Reshaping a minibinder for an MmcQ/YjbR family protein

The binder covered two loops and parts of the neighbouring strands on its target, an MmcQ/YjbR family DNA-binding protein from Rhodobacterales. All structures and binding changes described here were computed, and none was checked by measurement.

Target sequence: MTEDQIIAFCDALPGAVRDHPFGPETDVWKVGDKIFALMAVGSAHVSLKCADPDYAEMLISVGRAGKAPYLPRGGWIYVDATALDDDEMTHRLQESYDTVRSHLPKRVQAELG

Starting binder, 90 residues: DEVIEFFKKMIERVTRAIKSRDVPEMMAVARDALILIYFNVPDKYIRDVKRLYGDLYTIPMGREERIRRLRKLLRKMKKILEKALKEMEQ

Folding the sequences together gives this model.
């Protein structure tokens, strides 16, 4: 999956907002004011949250993902989108969004549709 | 544990950056510290560091003023990181 495809996918998610809280060189996507994806501009490497922190640790242990930079709490992975097929990458992006959305207050979730 | 070690290493990086005059290095440390703070510290305690960081990108300034502002920012970040670390070690 290319950087442009990742941007298009994340931008299209319900209520997703792209922002730059860490400076212009990092694209950050939020839902309900909570981050679900970070990508350095000019890269196809994305920090994402897994629904299951044990699954995230398994992916890291077998070398299919890295530890997300500066996100030491469990569940965050660092993925090379060019090393995954598009279906797996799409699933990782969607799962991160769904996981972060599910932790929002129920009123906020209802407003997203 | 691993989170505690991450905070300790970041405090060391920030401490060195406060003494540095290498603007690209200071900016990179500030960015990395802000990411760690953003995900681990309640938003109400970090408004000043978010504003000071944003000012570095939005306000025109000379090199010496940039170093002064970076040191102010990094000192505030160090205090936030140290407080958070102390609370984790209880």
């Amino acid at each position: 999956m290319t950087e442009d495809q990742i941007i298009a996918f994340c931008d299209a998610l319900p209520g997703a907002v792209r922002d730059h809280p860490f400076g212009p060189e990092t694209d950050v996507w939020k839902v309900g004011d909570k981050i679900f994806a970070l990508m350095a501009v000019g890269s196809a490497h994305v920090s994402l949250k897994c629904a299951d922190p044990d699954y995230a640790e398994m992916l890291i242990s077998v070398g299919r993902a890295g530890k997300a930079p500066y996100l030491p709490r469990g569940g965050w992975i660092y993925v090379d989108a060019t090393a995954l097929d598009d279906d797996e990458m799409t699933h990782r992006l969607q799962e991160s969004y769904d996981t972060v959305r599910s932790h929002l207050p129920k009123r906020v979730q209802a407003e997203l549709g | 544990d691993e989170v505690i070690e991450f905070f300790k290493k970041m405090i060391e990086r920030v401490t060195r950056a406060i003494k540095s005059r290498d603007v690209p290095e200071m900016m990179a440390v500030a960015r990395d510290a802000l990411i760690l703070i953003y995900f681990n510290v309640p938003d109400k305690y970090i408004r000043d560091v978010k504003r000071l960081y944003g000012d570095l990108y939005t306000i025109p300034m000379g090199r010496e003023e940039r170093i002064r502002r970076l040191r102010k920012l990094l000192r505030k970040m160090k205090k936030i990181l140290e407080k958070a670390l102390k609370e984790m070690e209880q």

One target loop presented Phe22, which met binder Arg31, Leu34, Ile35 and Tyr38 from helix 2 and Tyr53 from helix 3. The other presented Tyr70 and Pro72 to helices 1 and 2. Each trial altered the working design, meaning the best design so far.

Trial 1 made F6Q in helix 1, and binding was expected to improve. Binder Phe6 had rested against target Tyr70 and Pro72, whereas glutamine touched only Pro72. Binder Arg13 gained a hydrogen bond to Tyr70, perhaps because removing the ring made room, and binder Phe39 reached target Phe22. F6Q was carried forward.

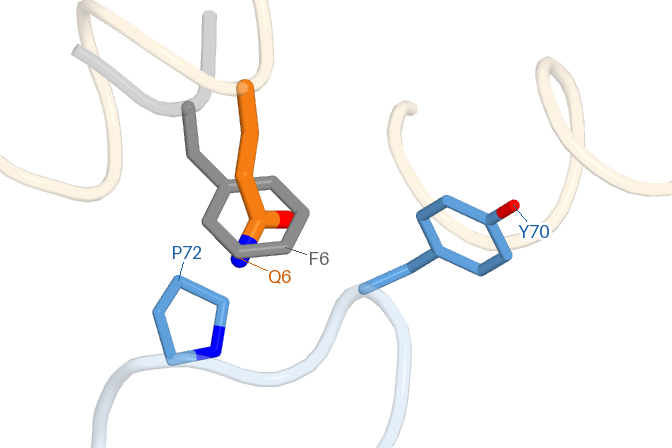
F6Q beside target Tyr70 and Pro72, with the old side chain gray, the new one orange and target residues blue. Each close-up shows one of several predicted models, with close polar atoms joined by dashes; the text counts only contacts that most of the models share.

Trial 2 combined Q6Y+Y57K+I80V, and predicted affinity fell sharply. Binder Tyr6 regained contact with target Tyr70, while Lys57 exchanged packing against target Gly23 and Pro24 for a hydrogen bond to the His20 backbone. Binder position 80, in helix 4, stayed off the interface. No single replacement could be blamed from this trial.

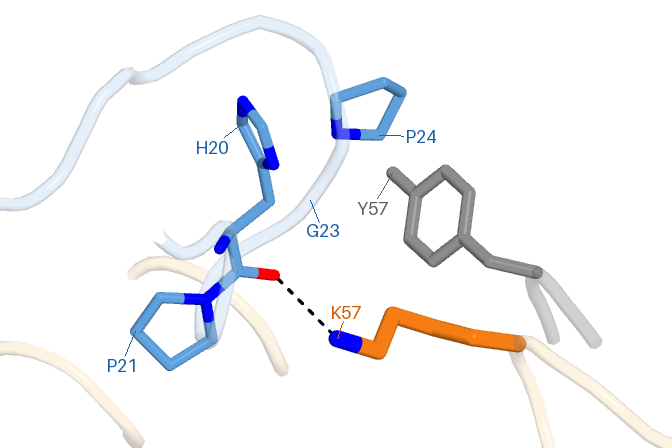
Y57K with target His20, Pro21, Gly23 and Pro24.

Trial 3 took Y57K alone, and the modelled interface was much worse than the working design's. The binder's tyrosine had covered target Gly23 and Pro24, but lysine reached only Gly23. In this setting, it apparently gained nothing to repay the lost ring.

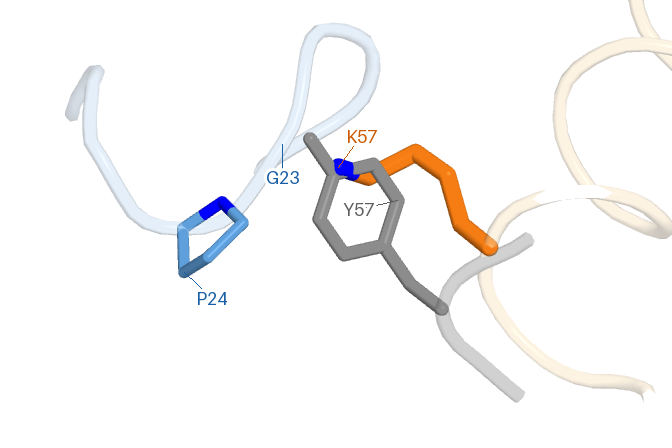
Y57K with target Gly23 and Pro24.

Trial 4 introduced D22N, and the variant was predicted to bind about as strongly as the working design. Neither side chain at this binder loop position made steady target contact, which probably explained the indifference. It was not adopted here.

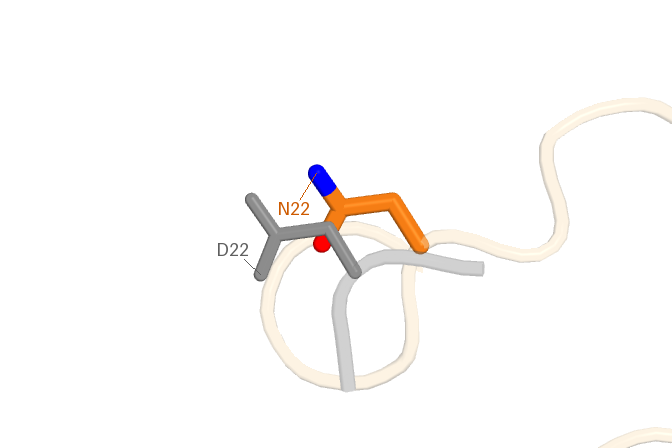
D22N, with no target residue near enough to draw.

Given V3L+R13F+D32L in trial 5, binding was expected to be greatly diminished. The binder could not be placed reliably, so its new contacts were unknown. Binder Val3 had touched target Pro72 and Arg73, and binder Arg13 and Asp32 had both hydrogen-bonded to target Tyr70. Phenylalanine and leucine side chains cannot supply those bonds, a plausible contributor.

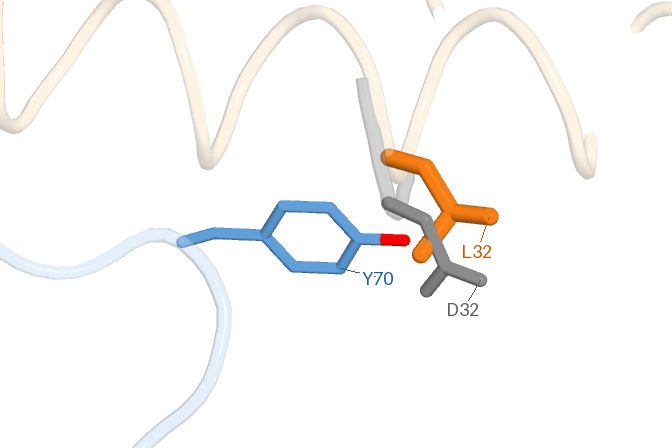
D32L with target Tyr70.

For I35T in trial 6, computed affinity was severely compromised. Threonine still touched target Phe22 and Tyr70, but binder Val3 and Gln6 lost their hold on the target's Pro72 loop. A smaller, more polar residue between the two aromatic rings may have unsettled the seating of helix 1.

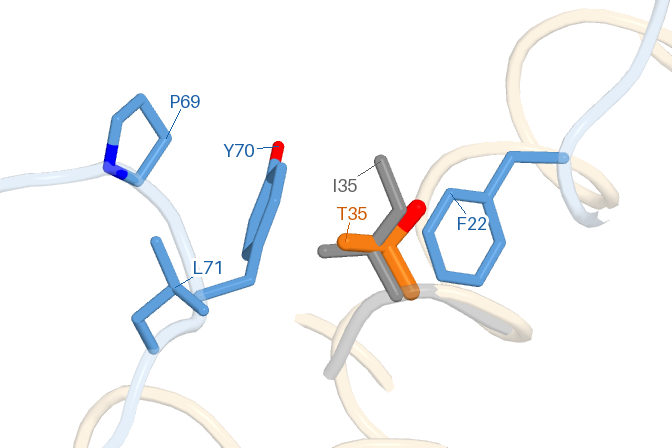
I35T with target Phe22, Pro69, Tyr70 and Leu71.

Trial 7, Q6L+L34F+Y38L, gave a far poorer predicted interface. Binder Leu6 kept target Pro72, and the other two new residues kept target Phe22, but the leucine at 38 fell short of target Ile35. Binder Arg31 and Phe39 also lost Phe22, suggesting that the combination disturbed the fit around that ring.

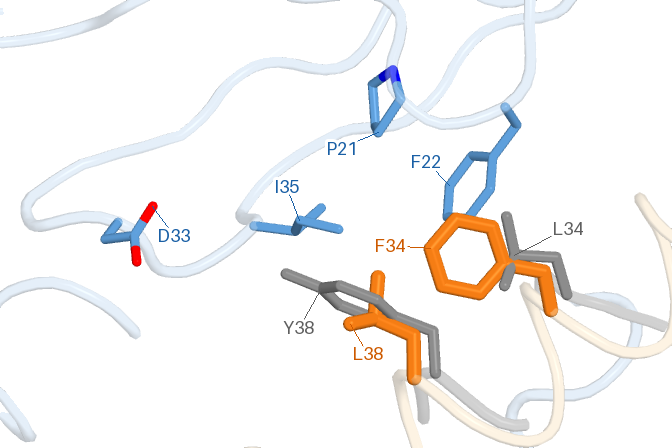
Y38L and L34F with target Pro21, Phe22, Asp33 and Ile35.

The R31N variant of trial 8 was predicted to bind less strongly than the working design. Binder Arg31 had lain against target Phe22, whereas asparagine hydrogen-bonded to its backbone. The long side chain's packing seemed worth more than the new bond.

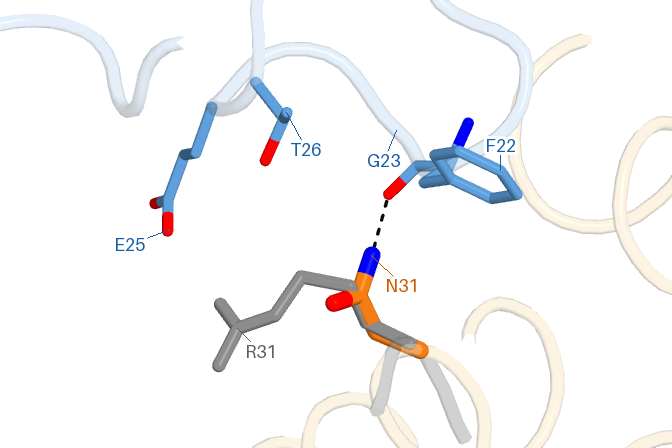
R31N with target Phe22, Gly23, Glu25 and Thr26.

With V3W+Q6L+N40W in trial 9, much weaker binding was expected. Binder Trp3 added contact with target Leu71, and Leu6 shifted from target Pro72 to Tyr70. Binder position 40 traded a hydrogen bond to the Tyr70 backbone for contact with Pro72. Two bulky rings may have crowded this loop, though neither was tested alone.

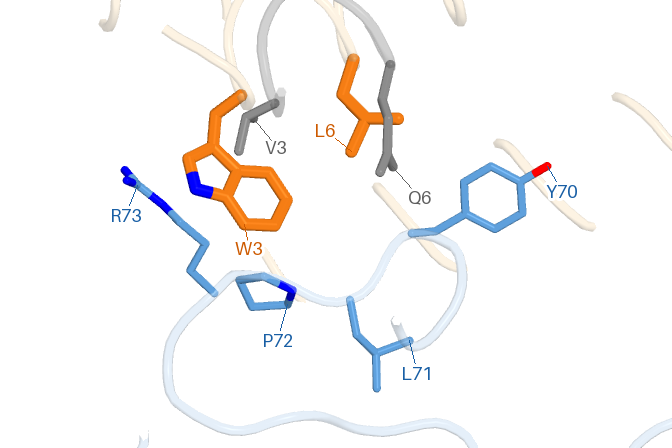
V3W and Q6L with target Tyr70, Leu71, Pro72 and Arg73.

Trial 10 joined M10W+Y53L+Y57T, and predicted affinity dropped steeply. No trustworthy arrangement of the complex emerged. The replacements enlarged a binder residue beside target Tyr70 and removed both helix 3 rings covering target Phe22 through Pro24, so either side of the interface could have suffered.

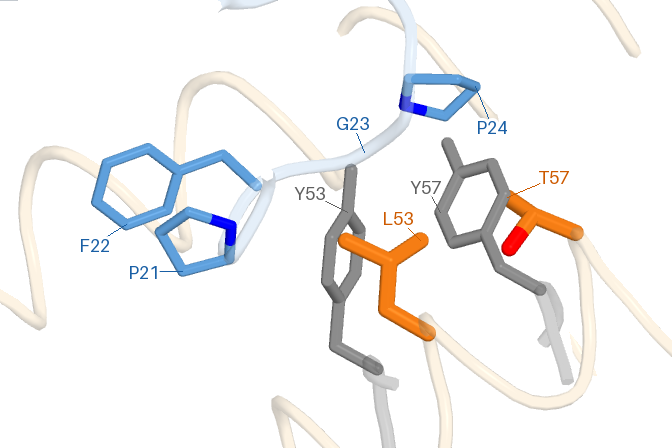
Y53L and Y57T with target Pro21, Phe22, Gly23 and Pro24.

Trial 11 made D22N+Y45F+Y53M, and the modelled interface was better than the working design's. Binder positions 22 and 45 had no steady target contact. Binder Tyr53 had touched target Phe22 and Gly23 and hydrogen-bonded to the Phe22 backbone, while methionine only grazed them. These contacts did not explain the gain. D22N had been neutral alone, but the other two were not separated. All three were carried forward alongside F6Q.

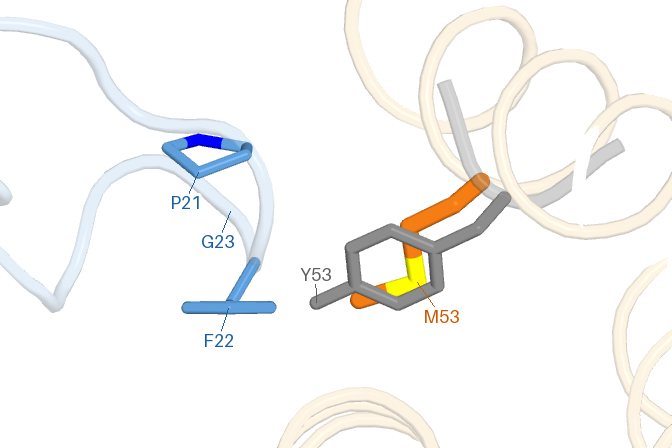
Y53M with target Pro21, Phe22 and Gly23.

In trial 12, the Q6M+R31H+F39Y variant was predicted to bind far less strongly, and its placement was uncertain. Binder Gln6 had made only glancing contact, but Arg31 had touched target Phe22 and formed a salt bridge with Glu25. Binder Phe39 had nestled among target Ile35, Leu38, Leu71 and Trp76. Losing the bridge or pushing a hydroxyl into that hydrophobic pocket could each have been costly.

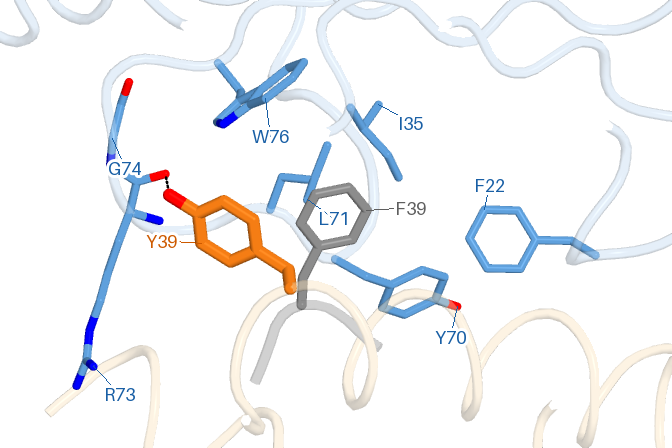
F39Y with target residues including Phe22, Ile35, Leu71 and Trp76.

Given M10Y in trial 13, binding was expected to weaken greatly. Tyrosine kept methionine's contact with target Tyr70 and added a hydrogen bond to it. However, binder Arg13 lost its own bond to Tyr70, and binder Glu2 left target Pro72. The rigid ring seemingly displaced more than it contributed.

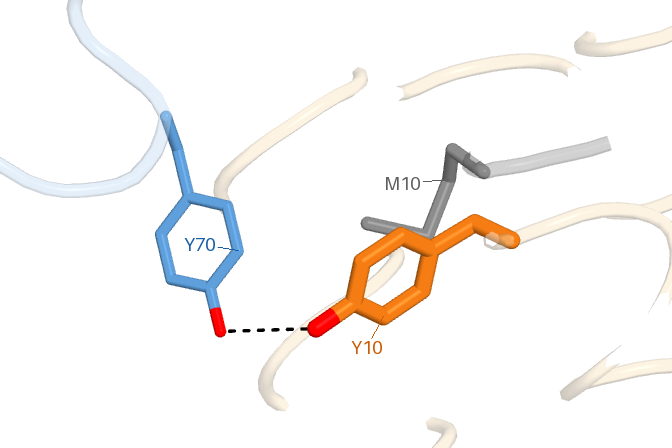
M10Y with target Tyr70.

For Y38V in trial 14, computed affinity was much lower. Binder Tyr38 had spanned target Phe22 and Ile35, but valine touched only Phe22. Leucine had lost the same contact in trial 7, suggesting that this position needed a long reach.

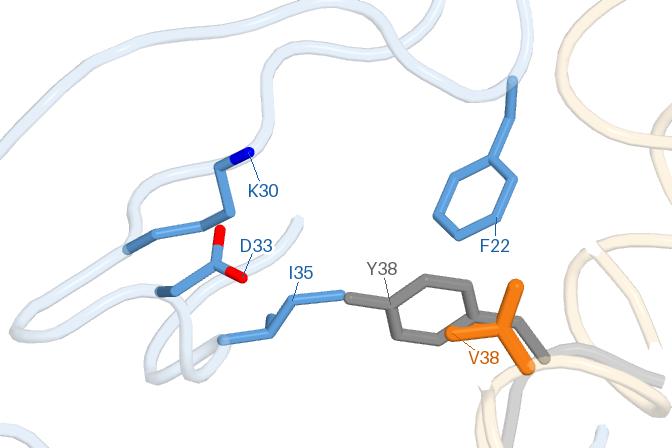
Y38V with target Phe22, Lys30, Asp33 and Ile35.

Trial 15, E2N+D32E+I35V, produced a much worse predicted interface. Neutral Asn2 gave up the binder's salt bridge to target Lys67 and its contact with Pro72. Binder Glu32 and Val35 kept their partners, while contacts around the target's Phe22 loop were reshuffled. The lost charge and the altered side-chain lengths may both have mattered.

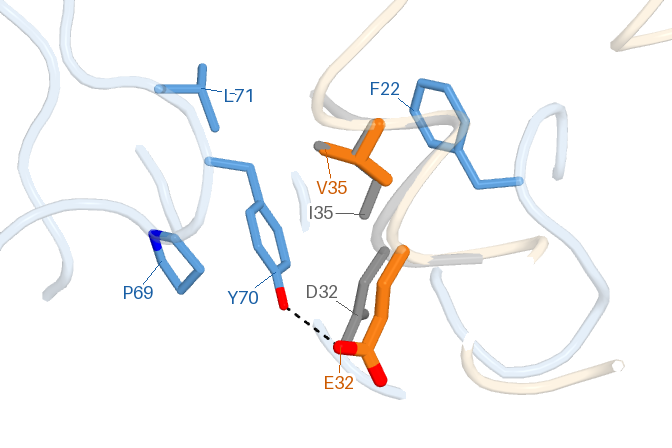
I35V and D32E with target Phe22, Pro69, Tyr70 and Leu71.

Trial 16 made Y57K, and the variant was predicted to bind more strongly than the working design. Binder Lys57 gave up the ring's packing against target Gly23 and Pro24 but now formed a salt bridge with target Asp19. Binder Met53 and Leu56 gained contact with target Pro21 and Phe22, respectively. Only D22N+Y45F+Y53M distinguished this variant from that of trial 3. Flexible Met53, one helical turn away, plausibly let the lysine reach its partner. Y57K was carried forward.

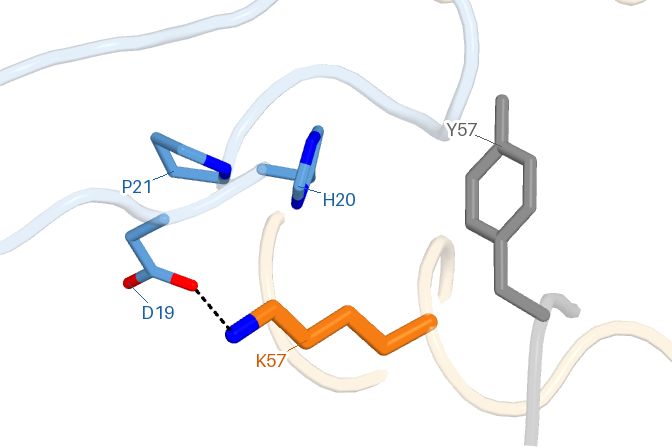
Y57K with target Asp19, His20 and Pro21, the old binder laid onto the new pose.

With L34R+I35K+M53I in trial 17, binding was expected to be far weaker, and the complex could not be modelled with confidence. Binder Leu34 and Ile35 had both pressed against target Phe22, with Ile35 also meeting target Tyr70. Burying two positive charges there was probably unfavorable, although replacing binder Met53 beside target Pro21 may have contributed.

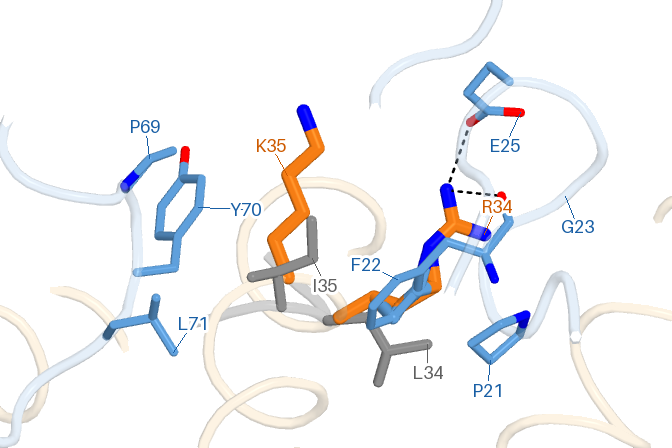
I35K and L34R with target residues including Phe22, Glu25 and Tyr70.

The best design overall came from trial 16 and carried F6Q+D22N+Y45F+Y53M+Y57K. It was predicted to bind far better than the starting binder, with a confidently modelled interface.

Final binder: DEVIEQFKKMIERVTRAIKSRNVPEMMAVARDALILIYFNVPDKFIRDVKRLMGDLKTIPMGREERIRRLRKLLRKMKKILEKALKEMEQ

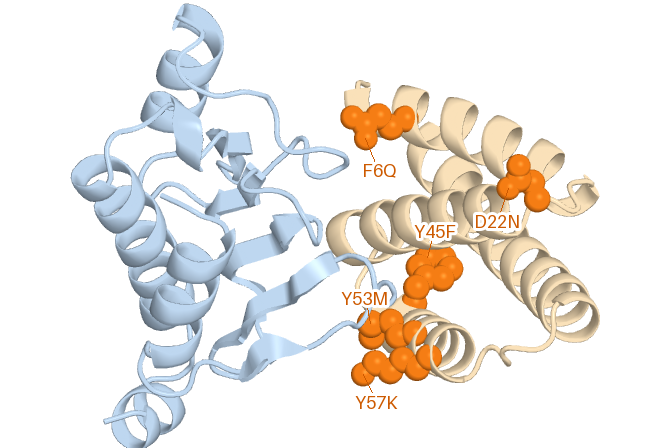
The final complex, with the target pale blue, the binder pale orange and side chains that differ from the start as orange spheres.

Against this target, the predictions favored a hydrophobic face on binder helix 2: Leu34 against target Phe22, Ile35 between target Phe22 and Tyr70, a long aromatic residue at 38, and Phe39 in the pocket beside target Trp76. Polar binder residues framed that face. Arg13 and Asp32 hydrogen-bonded to target Tyr70, and Asn40 to its backbone, while binder Glu2, Arg31 and Lys57 paired with target Lys67, Glu25 and Asp19, respectively. Several of these positions were changed only in combinations, so their individual worth remained uncertain.

Elsewhere on the binder, the predictions preferred glutamine to phenylalanine at 6 and methionine to tyrosine at 10, and they favored lysine at 57 only in the background containing Met53. They disfavored shrinking positions 31, 35 or 38, as well as combinations that put charge into the hydrophobic face, added tryptophans beside the target's Tyr70 loop or removed the hydrogen bonds to it.